Scientist: The target is a DUF3145 domain-containing protein from Actinomycetes, possibly just one domain of it: MQRRSTQGVVFVHACPKALCQHVDWALERVIGAPVSLSWAEQPAQHGAYRAEVAWTGATGTGAKLVAALKAWPMLRFEVTEEPSQGSDGERMMYVPGHGVFRAPMSANGDLMVSEQQLRHLAATSGSGESFRHGLDALLGAAWDDDLEVYRHAGDGAPISWLHQVV

The starting antibody Fv, numbered sequentially along each chain, is: VH: EVQLVQSGAEVKKPGESLKISCKGSGYTFTDSAIGWVRQMPGKGLEWMGVIYLKYSPTRYSPSFQGQVTISADKSISTAYLQWSSLKASDTAMYYCARTRLRRSSYFYPWQFDVWGKGTTVTVSS VL: QSVLTQPPSASGTPGQRVTISCSGSSSNIQILFVYWYQQLPGTAPKLFIYRNNKRASGVPDRFSGSKSGTSASLAISGLRSEDEADYYCAALESNPTILVFGTGTKVTVL

In silico complex, binder last:
Amino acid sequence: MQRRSTQGVVFVHACPKALCQHVDWALERVIGAPVSLSWAEQPAQHGAYRAEVAWTGATGTGAKLVAALKAWPMLRFEVTEEPSQGSDGERMMYVPGHGVFRAPMSANGDLMVSEQQLRHLAATSGSGESFRHGLDALLGAAWDDDLEVYRHAGDGAPISWLHQVV
Amino acid sequence: EVQLVQSGAEVKKPGESLKISCKGSGYTFTDSAIGWVRQMPGKGLEWMGVIYLKYSPTRYSPSFQGQVTISADKSISTAYLQWSSLKASDTAMYYCARTRLRRSSYFYPWQFDVWGKGTTVTVSS
Amino acid sequence: QSVLTQPPSASGTPGQRVTISCSGSSSNIQILFVYWYQQLPGTAPKLFIYRNNKRASGVPDRFSGSKSGTSASLAISGLRSEDEADYYCAALESNPTILVFGTGTKVTVL
Repeated sequence: MQRRSTQGVVFVHACPKALCQHVDWALERVIGAPVSLSWAEQPAQHGAYRAEVAWTGATGTGAKLVAALKAWPMLRFEVTEEPSQGSDGERMMYVPGHGVFRAPMSANGDLMVSEQQLRHLAATSGSGESFRHGLDALLGAAWDDDLEVYRHAGDGAPISWLHQVV
Repeated sequence: EVQLVQSGAEVKKPGESLKISCKGSGYTFTDSAIGWVRQMPGKGLEWMGVIYLKYSPTRYSPSFQGQVTISADKSISTAYLQWSSLKASDTAMYYCARTRLRRSSYFYPWQFDVWGKGTTVTVSS
Repeated sequence: QSVLTQPPSASGTPGQRVTISCSGSSSNIQILFVYWYQQLPGTAPKLFIYRNNKRASGVPDRFSGSKSGTSASLAISGLRSEDEADYYCAALESNPTILVFGTGTKVTVL
């Protein structure tokens, strides 16, 4: 079977100014092409910067990007890899305190949960509420809840909206 | 069927206010963003801005910041584009367009997969 | 902010391949996804290509997108009379993050 090219996005939501150039170099080393991101201030976190880049590379590059960036545990970032022939896509998120979230991703961008994970959750949940909380955990809710403010900060959101998202 | 239904053509004089609408149907409105696009007569497309409908933050093109207001009424699945004081140069076709939001928000708010038919605005003295 | 430059026109006979360029910069096309829209005369635009090279639902496989460096390209293989339209590229512009449309290309089928 022939190895396939795929694509995805890296979103760095929070990076200290001093590390921005180092992140560029780390991404360049993995992607194998020059990287010079347009870093902008992150309104959700004083002194932090954000940037995004679409990448093209071999299947499995998404995981390599995560491995390179998680060497800086204070970063907040997410990486997607689109499906390729013979491989699911993948969505990965990193948040300080929670670590790395990984789940398979469909072509439409939806997270996928296996039949076995669902059966296990149903078997170990004592109530509908317990099941719902467990499902949220499988879908990465703790990471999404943390990142949502970073994703939308500076999009004209009022301060009260930021509190609702968090 | 997923649709965006825009309000009818408008003929206005300079200095008048105007609010045009874009009603979404056939999908969960708050799982989307609505963008507004201007097309001046015989010209290309210009992105004006977007409203994210879950919590209603907005983002404007620098060329339109302070020139228009984008808003929504989620209870009736409707987004709006509003001018406080129209100019003759506002004469154009105005499209609304939808993008679906996924939990990976930055990957999708910019691909407009459903468009309204447009609202013609004519501003002349 | 940057401009996405397209040739004002392109033409071909039925069955020919037509390619439309979209020239951008290191602040848009090079770093983020490119999209393509078709606008038939008197109608709203329709999404044809998203995320560089993926065809939207219902779009024939004779349409393909690609990008390299700061430029993107839309190719129409086997040109047909119904392909006569205006075509716009679009991309995100960094700092601030906004959407930018290209200048547009009128495709004529001879």

Colleague: All the structures and outcomes here come from computational predictions of the interface, not from measurements.

Scientist: What happens with heavy-chain tyrosine 106 to arginine in CDR-H3 and light-chain asparagine 52 to tyrosine in CDR-L2?

Colleague: That mutant ranks far worse than the start. Tyr106 originally rests against target His13 and Arg151, and Asn52 hydrogen-bonds to target Gln7. The mutant cannot be placed reliably, so charge repulsion from Arg151 is only a possible cause.

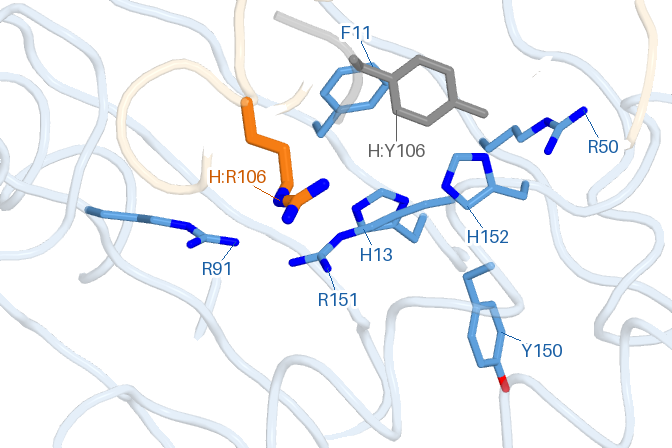
Heavy-chain tyrosine 106 to arginine, overlaid on the earlier pose near target His13 and Arg151, with the old side chain gray, the new one orange and target residues blue. In every panel, a dashed line is a polar contact in that particular model; the discussion ignores those that don't recur across predictions.

Scientist: And heavy-chain lysine 54 to tyrosine, in CDR-H2?

Colleague: It ranks better and becomes the best design so far. The lysine has no consistent partner, while the tyrosine grazes target Glu148. Heavy-chain Arg103 gains a salt bridge to target Asp145, though heavy-chain Thr58 loses its backbone hydrogen bond to target Asp155. The benefit may therefore be indirect.

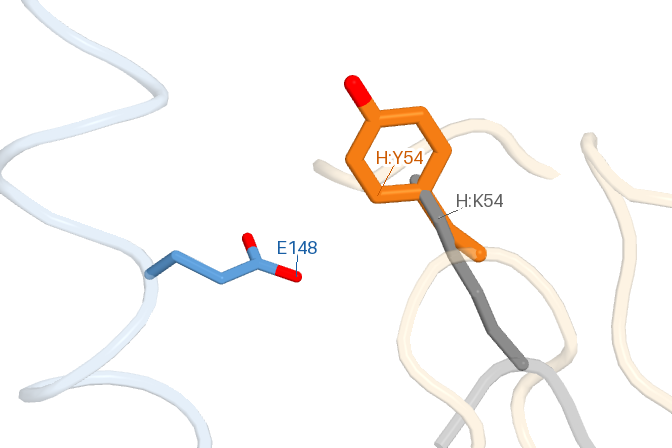
Heavy-chain lysine 54 to tyrosine beside target Glu148.

Scientist: Keeping Tyr54, what about heavy-chain proline 57 to valine in CDR-H2 and serine 105 to isoleucine in CDR-H3?

Colleague: The pair is predicted to destabilize the complex. Pro57 lies against target His152 and Trp161, but valine keeps only Trp161. Ile105 adds a faint contact with target Arg151 where serine has none, and heavy-chain Ser104 loses its hydrogen bond to target Arg91. Proline's rigid ring may fit the two aromatic residues better.

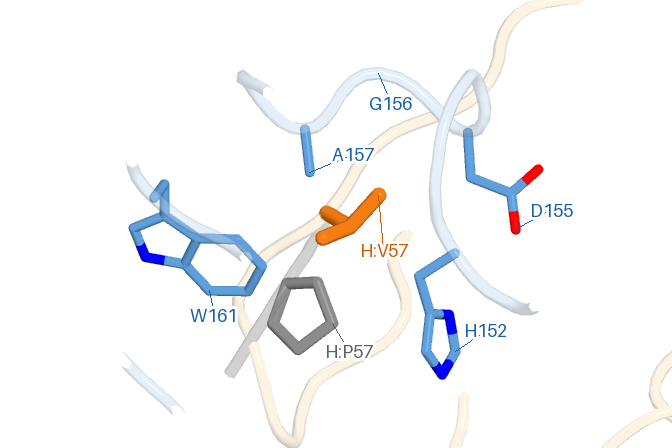
Heavy-chain proline 57 to valine near target His152 and Trp161.

Scientist: Suppose we combine heavy-chain serine 104 to glutamate and phenylalanine 107 to tryptophan with light-chain phenylalanine 33 to leucine and lysine 54 to tyrosine.

Colleague: The mutant ranks far worse, with no dependable binding arrangement. Beforehand, Ser104 and Phe107 in CDR-H3 engage target Arg91 and Thr80, Phe33 in CDR-L1 covers target Val9 and Ala54, and Lys54 in CDR-L2 forms a salt bridge with target Glu82. With all four changed, none can be singled out.

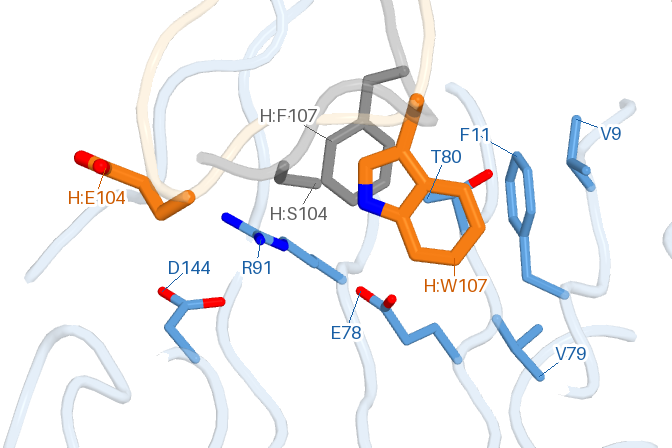
Heavy-chain phenylalanine 107 to tryptophan and serine 104 to glutamate near target Phe11, Thr80 and Arg91.

Scientist: How about heavy-chain serine 104 to tyrosine and tyrosine 108 to histidine, with light-chain arginine 51 to aspartate and asparagine 53 to glycine?

Colleague: Strong destabilization is predicted. In CDR-L2, Asp51 keeps the backbone hydrogen bond to target Gln7 but replaces a salt bridge to target Glu82 with probable repulsion. Gly53 loses a faint Gln7 contact. In CDR-H3, Tyr104 brushes target Arg91 without serine's hydrogen bond, and position 108 trades packing against target Gly109 for a marginal Glu82 contact. The charge reversal is a plausible culprit, though it is not isolated.

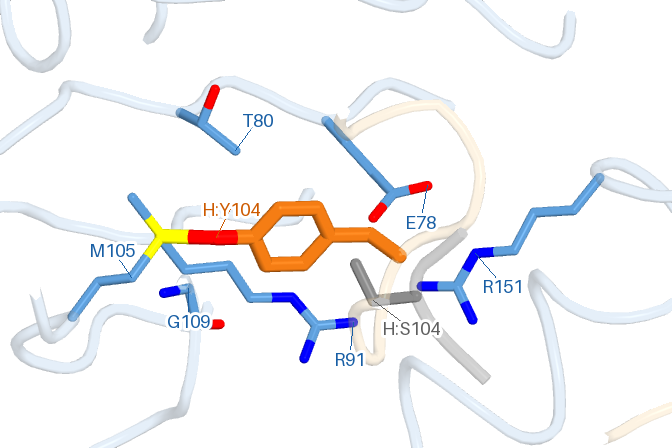
Heavy-chain serine 104 to tyrosine near target Arg91.

Scientist: What of heavy-chain tyrosine 52 to glutamine and tyrosine 55 to lysine, plus light-chain leucine 32 to valine and serine 94 to glycine?

Colleague: This ranks far worse, and its position on the target is uncertain. In the best design so far, the two CDR-H2 tyrosines cover target His152, Glu148, Trp161 and Val165, while Leu32 in CDR-L1 and Ser94 in CDR-L3 meet target Glu52. Polar or shorter replacements may sacrifice too much packing.

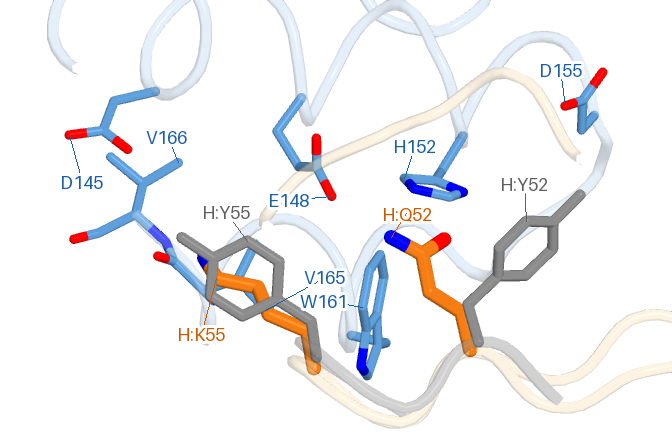
Heavy-chain tyrosine 55 to lysine and tyrosine 52 to glutamine, overlaid on the earlier pose near target His152, Trp161 and Val165.

Scientist: Within heavy-chain CDR-H3, what do serine 104 to glycine and tyrosine 106 to aspartate do?

Colleague: Together they rank worse. Tyr106 sits against target Phe11 and Arg151, which aspartate hardly reaches. Gly104 loses the hydrogen bond to target Arg91 and only skims target Glu148, Arg151 and His152. Heavy-chain Arg102 also approaches the similarly charged Arg91.

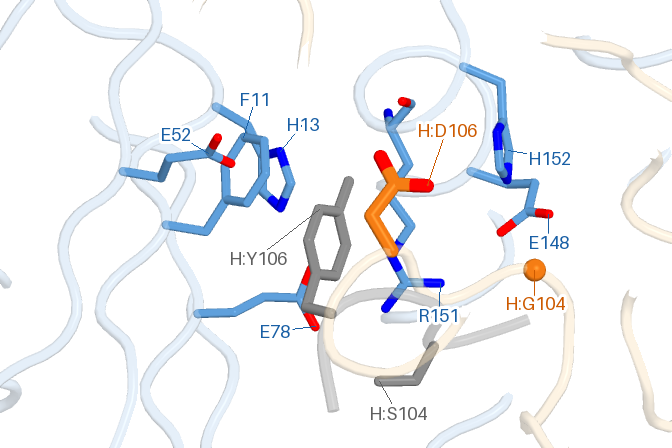
Heavy-chain tyrosine 106 to aspartate and serine 104 to glycine near target Phe11, Arg151 and His152.

Scientist: And heavy-chain tyrosine 106 to aspartate alone?

Colleague: It ranks far worse, so Gly104 seems to have softened the damage. No trustworthy arrangement emerges. Although aspartate could in principle pair with target Arg151, the site apparently prefers a surface that can lie against both that side chain and target Phe11.

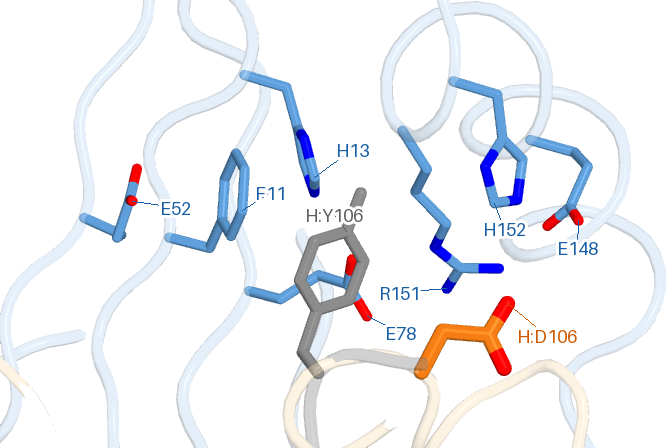
Heavy-chain tyrosine 106 to aspartate near target Phe11 and Arg151.

Scientist: What about light-chain lysine 54 to histidine?

Colleague: The ranking is essentially unchanged, so it is not adopted. Histidine stays against target Glu82, with a hydrogen bond replacing the salt bridge, which suggests a full positive charge is unnecessary here. Elsewhere, heavy-chain Arg59 loses its salt bridge to target Asp155, and heavy-chain Ser104 its bond to target Arg91.

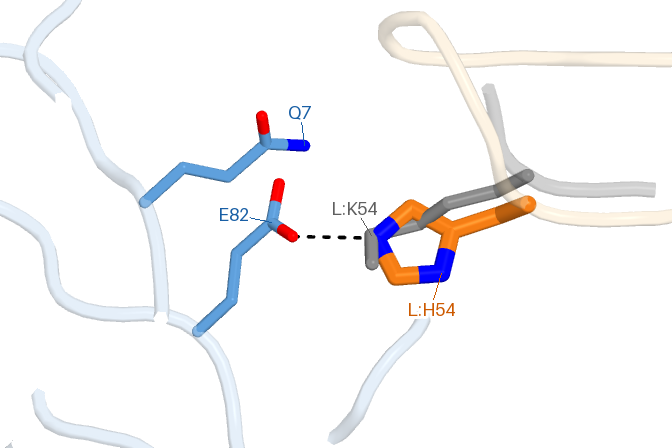
Light-chain lysine 54 to histidine near target Gln7 and Glu82.

Scientist: Suppose heavy-chain proline 57 to valine accompanies tyrosine 106 to aspartate.

Colleague: That is predicted to destabilize the complex greatly. Val57 keeps target His152 but exchanges Trp161 for Asp155. Asp106 leaves target Phe11 and Arg151 for glancing contacts with Thr80 and Arg91. The aspartate alone does similar harm, so valine's share is unclear.

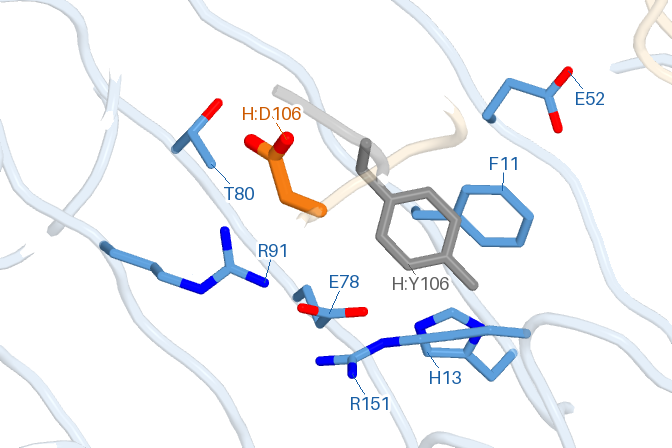
Heavy-chain tyrosine 106 to aspartate near target Phe11, Thr80, Arg91 and Arg151.

Scientist: How do heavy-chain tyrosine 55 to isoleucine and tryptophan 110 to tyrosine fare with light-chain lysine 54 to histidine and glutamate 93 to leucine?

Colleague: They rank better, and all four enter the best design so far. Ile55 loses a backbone hydrogen bond to target Trp161 but keeps the packing against Glu148, Trp161 and Val165 and adds His152, so a branched hydrocarbon seems to suit this patch. Leu93 in CDR-L3 newly grazes target Glu52 and removes a negative charge nearby. His54 hydrogen-bonds to target Glu82, while neither residue at 110 in CDR-H3 has a lasting contact. Heavy-chain Thr58 regains its bond to target Asp155. Only His54 has a separate test, which is neutral, so the credit stays with the group.

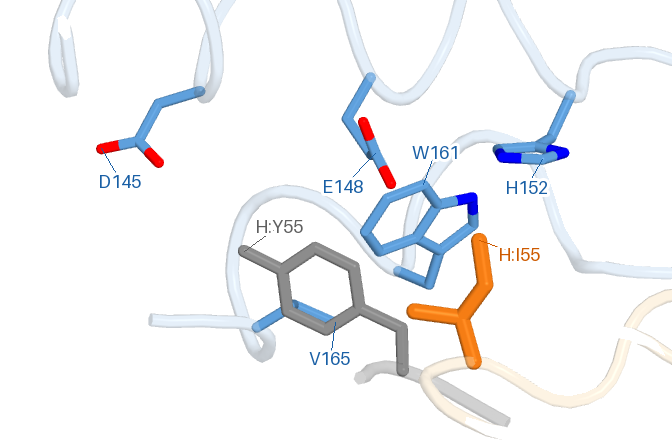
Heavy-chain tyrosine 55 to isoleucine near target Glu148, His152, Trp161 and Val165.

Scientist: From there, what about heavy-chain threonine 58 to isoleucine and tyrosine 106 to proline?

Colleague: The mutant ranks about level and is not kept. Ile58 in CDR-H2 loses the backbone bond to target Asp155, only brushing it and Gly156. Tyr106 has just light contact with target Phe11 and Arg91 in this background, whereas proline settles against Phe11 and Arg151. The effects may cancel, but an aromatic ring at 106 appears optional.

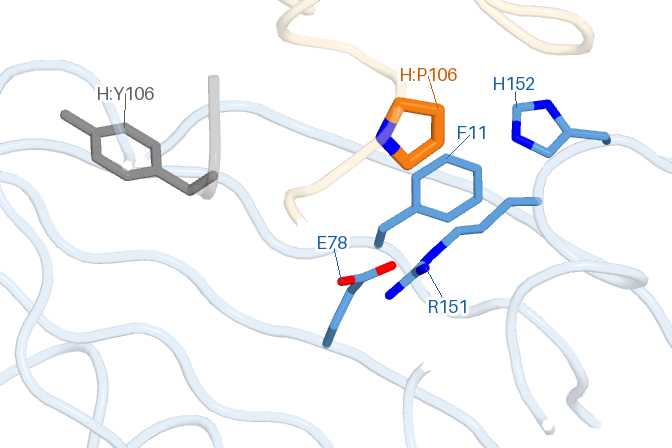
Heavy-chain tyrosine 106 to proline near target Phe11 and Arg151, with the earlier binder overlaid on the new pose.

Scientist: And heavy-chain serine 104 to tyrosine with light-chain asparagine 95 to glutamate?

Colleague: These rank worse. Tyr104 keeps the backbone bond to target Arg91 but leans on target Asp144 instead of Leu111. In CDR-L3, Asn95 hydrogen-bonds to the target Ser38 backbone and contacts Ala40, while glutamate merely skims Ser38 and the like-charged Glu52. The antibody shifts, and new hydrogen bonds from light-chain Tyr50 to target Ala107 and Asn108 apparently do not compensate.

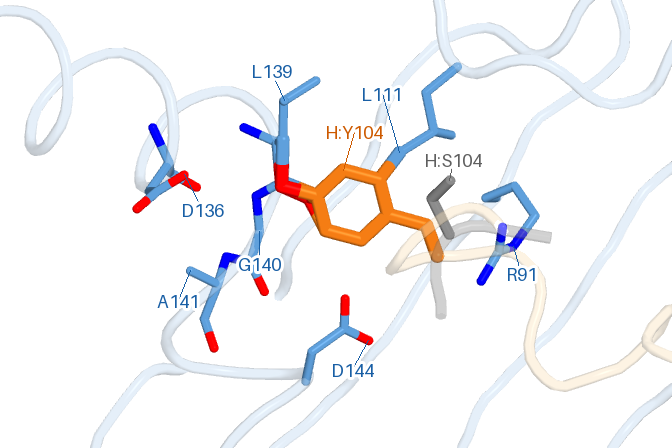
Heavy-chain serine 104 to tyrosine near target Arg91, Leu111 and Asp144.

Scientist: What about heavy-chain arginine 59 to lysine, serine 104 to asparagine, serine 105 to tryptophan and tyrosine 108 to asparagine?

Colleague: There is little predicted change, so the best design so far stands. Lys59 in CDR-H2 preserves the salt bridge to target Asp155. Asn104 contacts target Arg91 without the backbone bond, Trp105 swaps faint contacts for packing against target His152, and Asn108 loses a slight touch on target Val9. Light-chain Ile31 also loses its backbone bond to target Ala54. Gains and losses may balance.

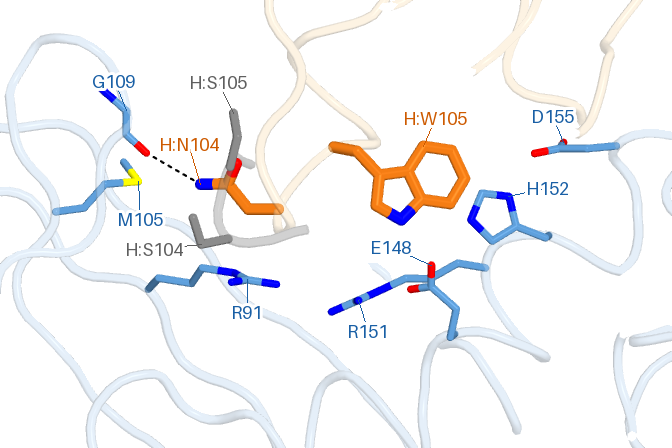
Heavy-chain serine 104 to asparagine and serine 105 to tryptophan near target Arg91 and His152.

Scientist: Suppose we take heavy-chain isoleucine 55 to leucine and tyrosine 106 to aspartate, with light-chain asparagine 95 to aspartate and threonine 97 to aspartate.

Colleague: The mutant ranks far worse and cannot be positioned with confidence. Asn95 and Thr97 in CDR-L3 originally hydrogen-bond to target Ser38 and Glu52, and aspartates could be repelled by that glutamate. Asp106 is already suspect, so we learn little about leucine against target Trp161.

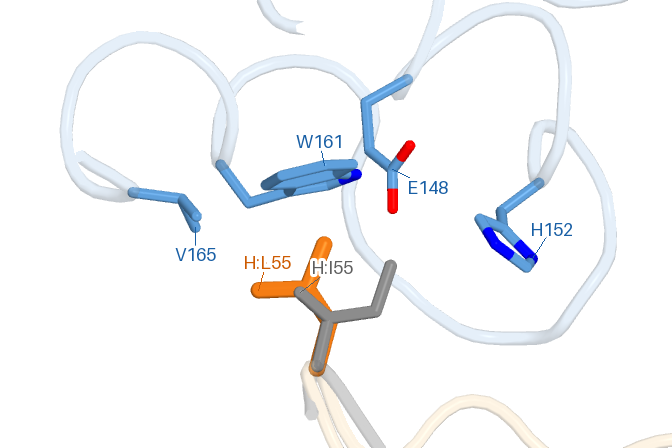
Heavy-chain isoleucine 55 to leucine, overlaid on the earlier pose near target His152, Trp161 and Val165.

Scientist: What happens with heavy-chain alanine 33 to glutamate, in CDR-H1, and serine 104 to glycine?

Colleague: The pair is predicted to stabilize the complex, and both are kept. Position 33 has no persistent target contact either way. Gly104 retains the backbone bond to target Arg91 but loses Leu111. Heavy-chain Tyr106 now packs against target Phe11, while heavy-chain Arg103 loses its backbone bond to Arg91. Glycine may let the loop settle, but these contacts do not separate the two mutations.

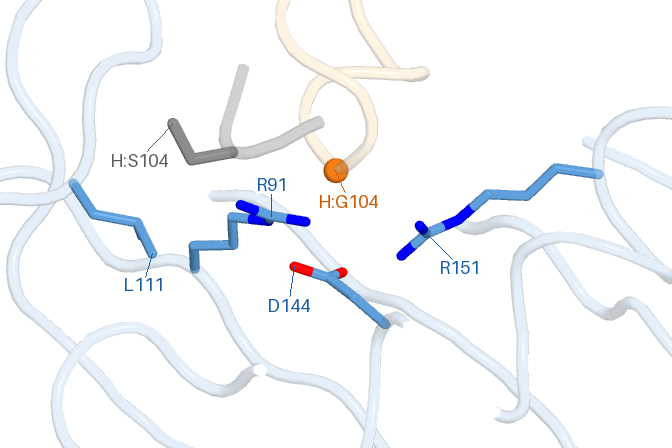
Heavy-chain serine 104 to glycine near target Arg91 and Leu111.

Scientist: Which design is best overall?

Colleague: That one, which ranks far better than the start and has a confidently predicted interface. It carries heavy-chain Glu33, Tyr54, Ile55, Gly104 and Tyr110, and light-chain His54 and Leu93: VH: EVQLVQSGAEVKKPGESLKISCKGSGYTFTDSEIGWVRQMPGKGLEWMGVIYLYISPTRYSPSFQGQVTISADKSISTAYLQWSSLKASDTAMYYCARTRLRRGSYFYPYQFDVWGKGTTVTVSS VL: QSVLTQPPSASGTPGQRVTISCSGSSSNIQILFVYWYQQLPGTAPKLFIYRNNHRASGVPDRFSGSKSGTSASLAISGLRSEDEADYYCAALLSNPTILVFGTGTKVTVL

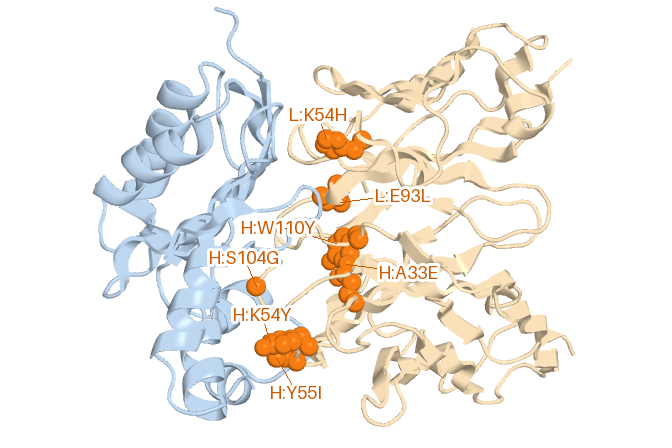
The final complex, with the target pale blue, the binder pale orange and side chains that differ from the start as orange spheres.

Scientist: So what does this target want from a binder?

Colleague: The predictions favor hydrophobic packing flanked by complementary charges. In the heavy chain, Tyr52, Ile55 and Pro57 cover the target's His152 and Trp161 patch, while Tyr106 and Phe107 meet target Phe11. Position 106 seems to need an uncharged packing surface, and 104 does best when small. Positive residues at 59, 100 and 103 pair with target Asp155, Asp110 and Asp145, respectively.

In the light chain, the predictions favor hydrophobic Leu32 and Phe33 around target Ala54, Arg51 and a hydrogen-bonding residue at 54 facing target Glu82, and neutral polar Asn95 and Thr97 for target Ser38 and Glu52.

The clearest thing to avoid is aspartate at heavy-chain 106. On evidence from combined mutations only, the predictions also disfavor arginine there, tyrosine at heavy-chain 104, valine at heavy-chain 57, and acidic light-chain residues near target Glu52 or Glu82.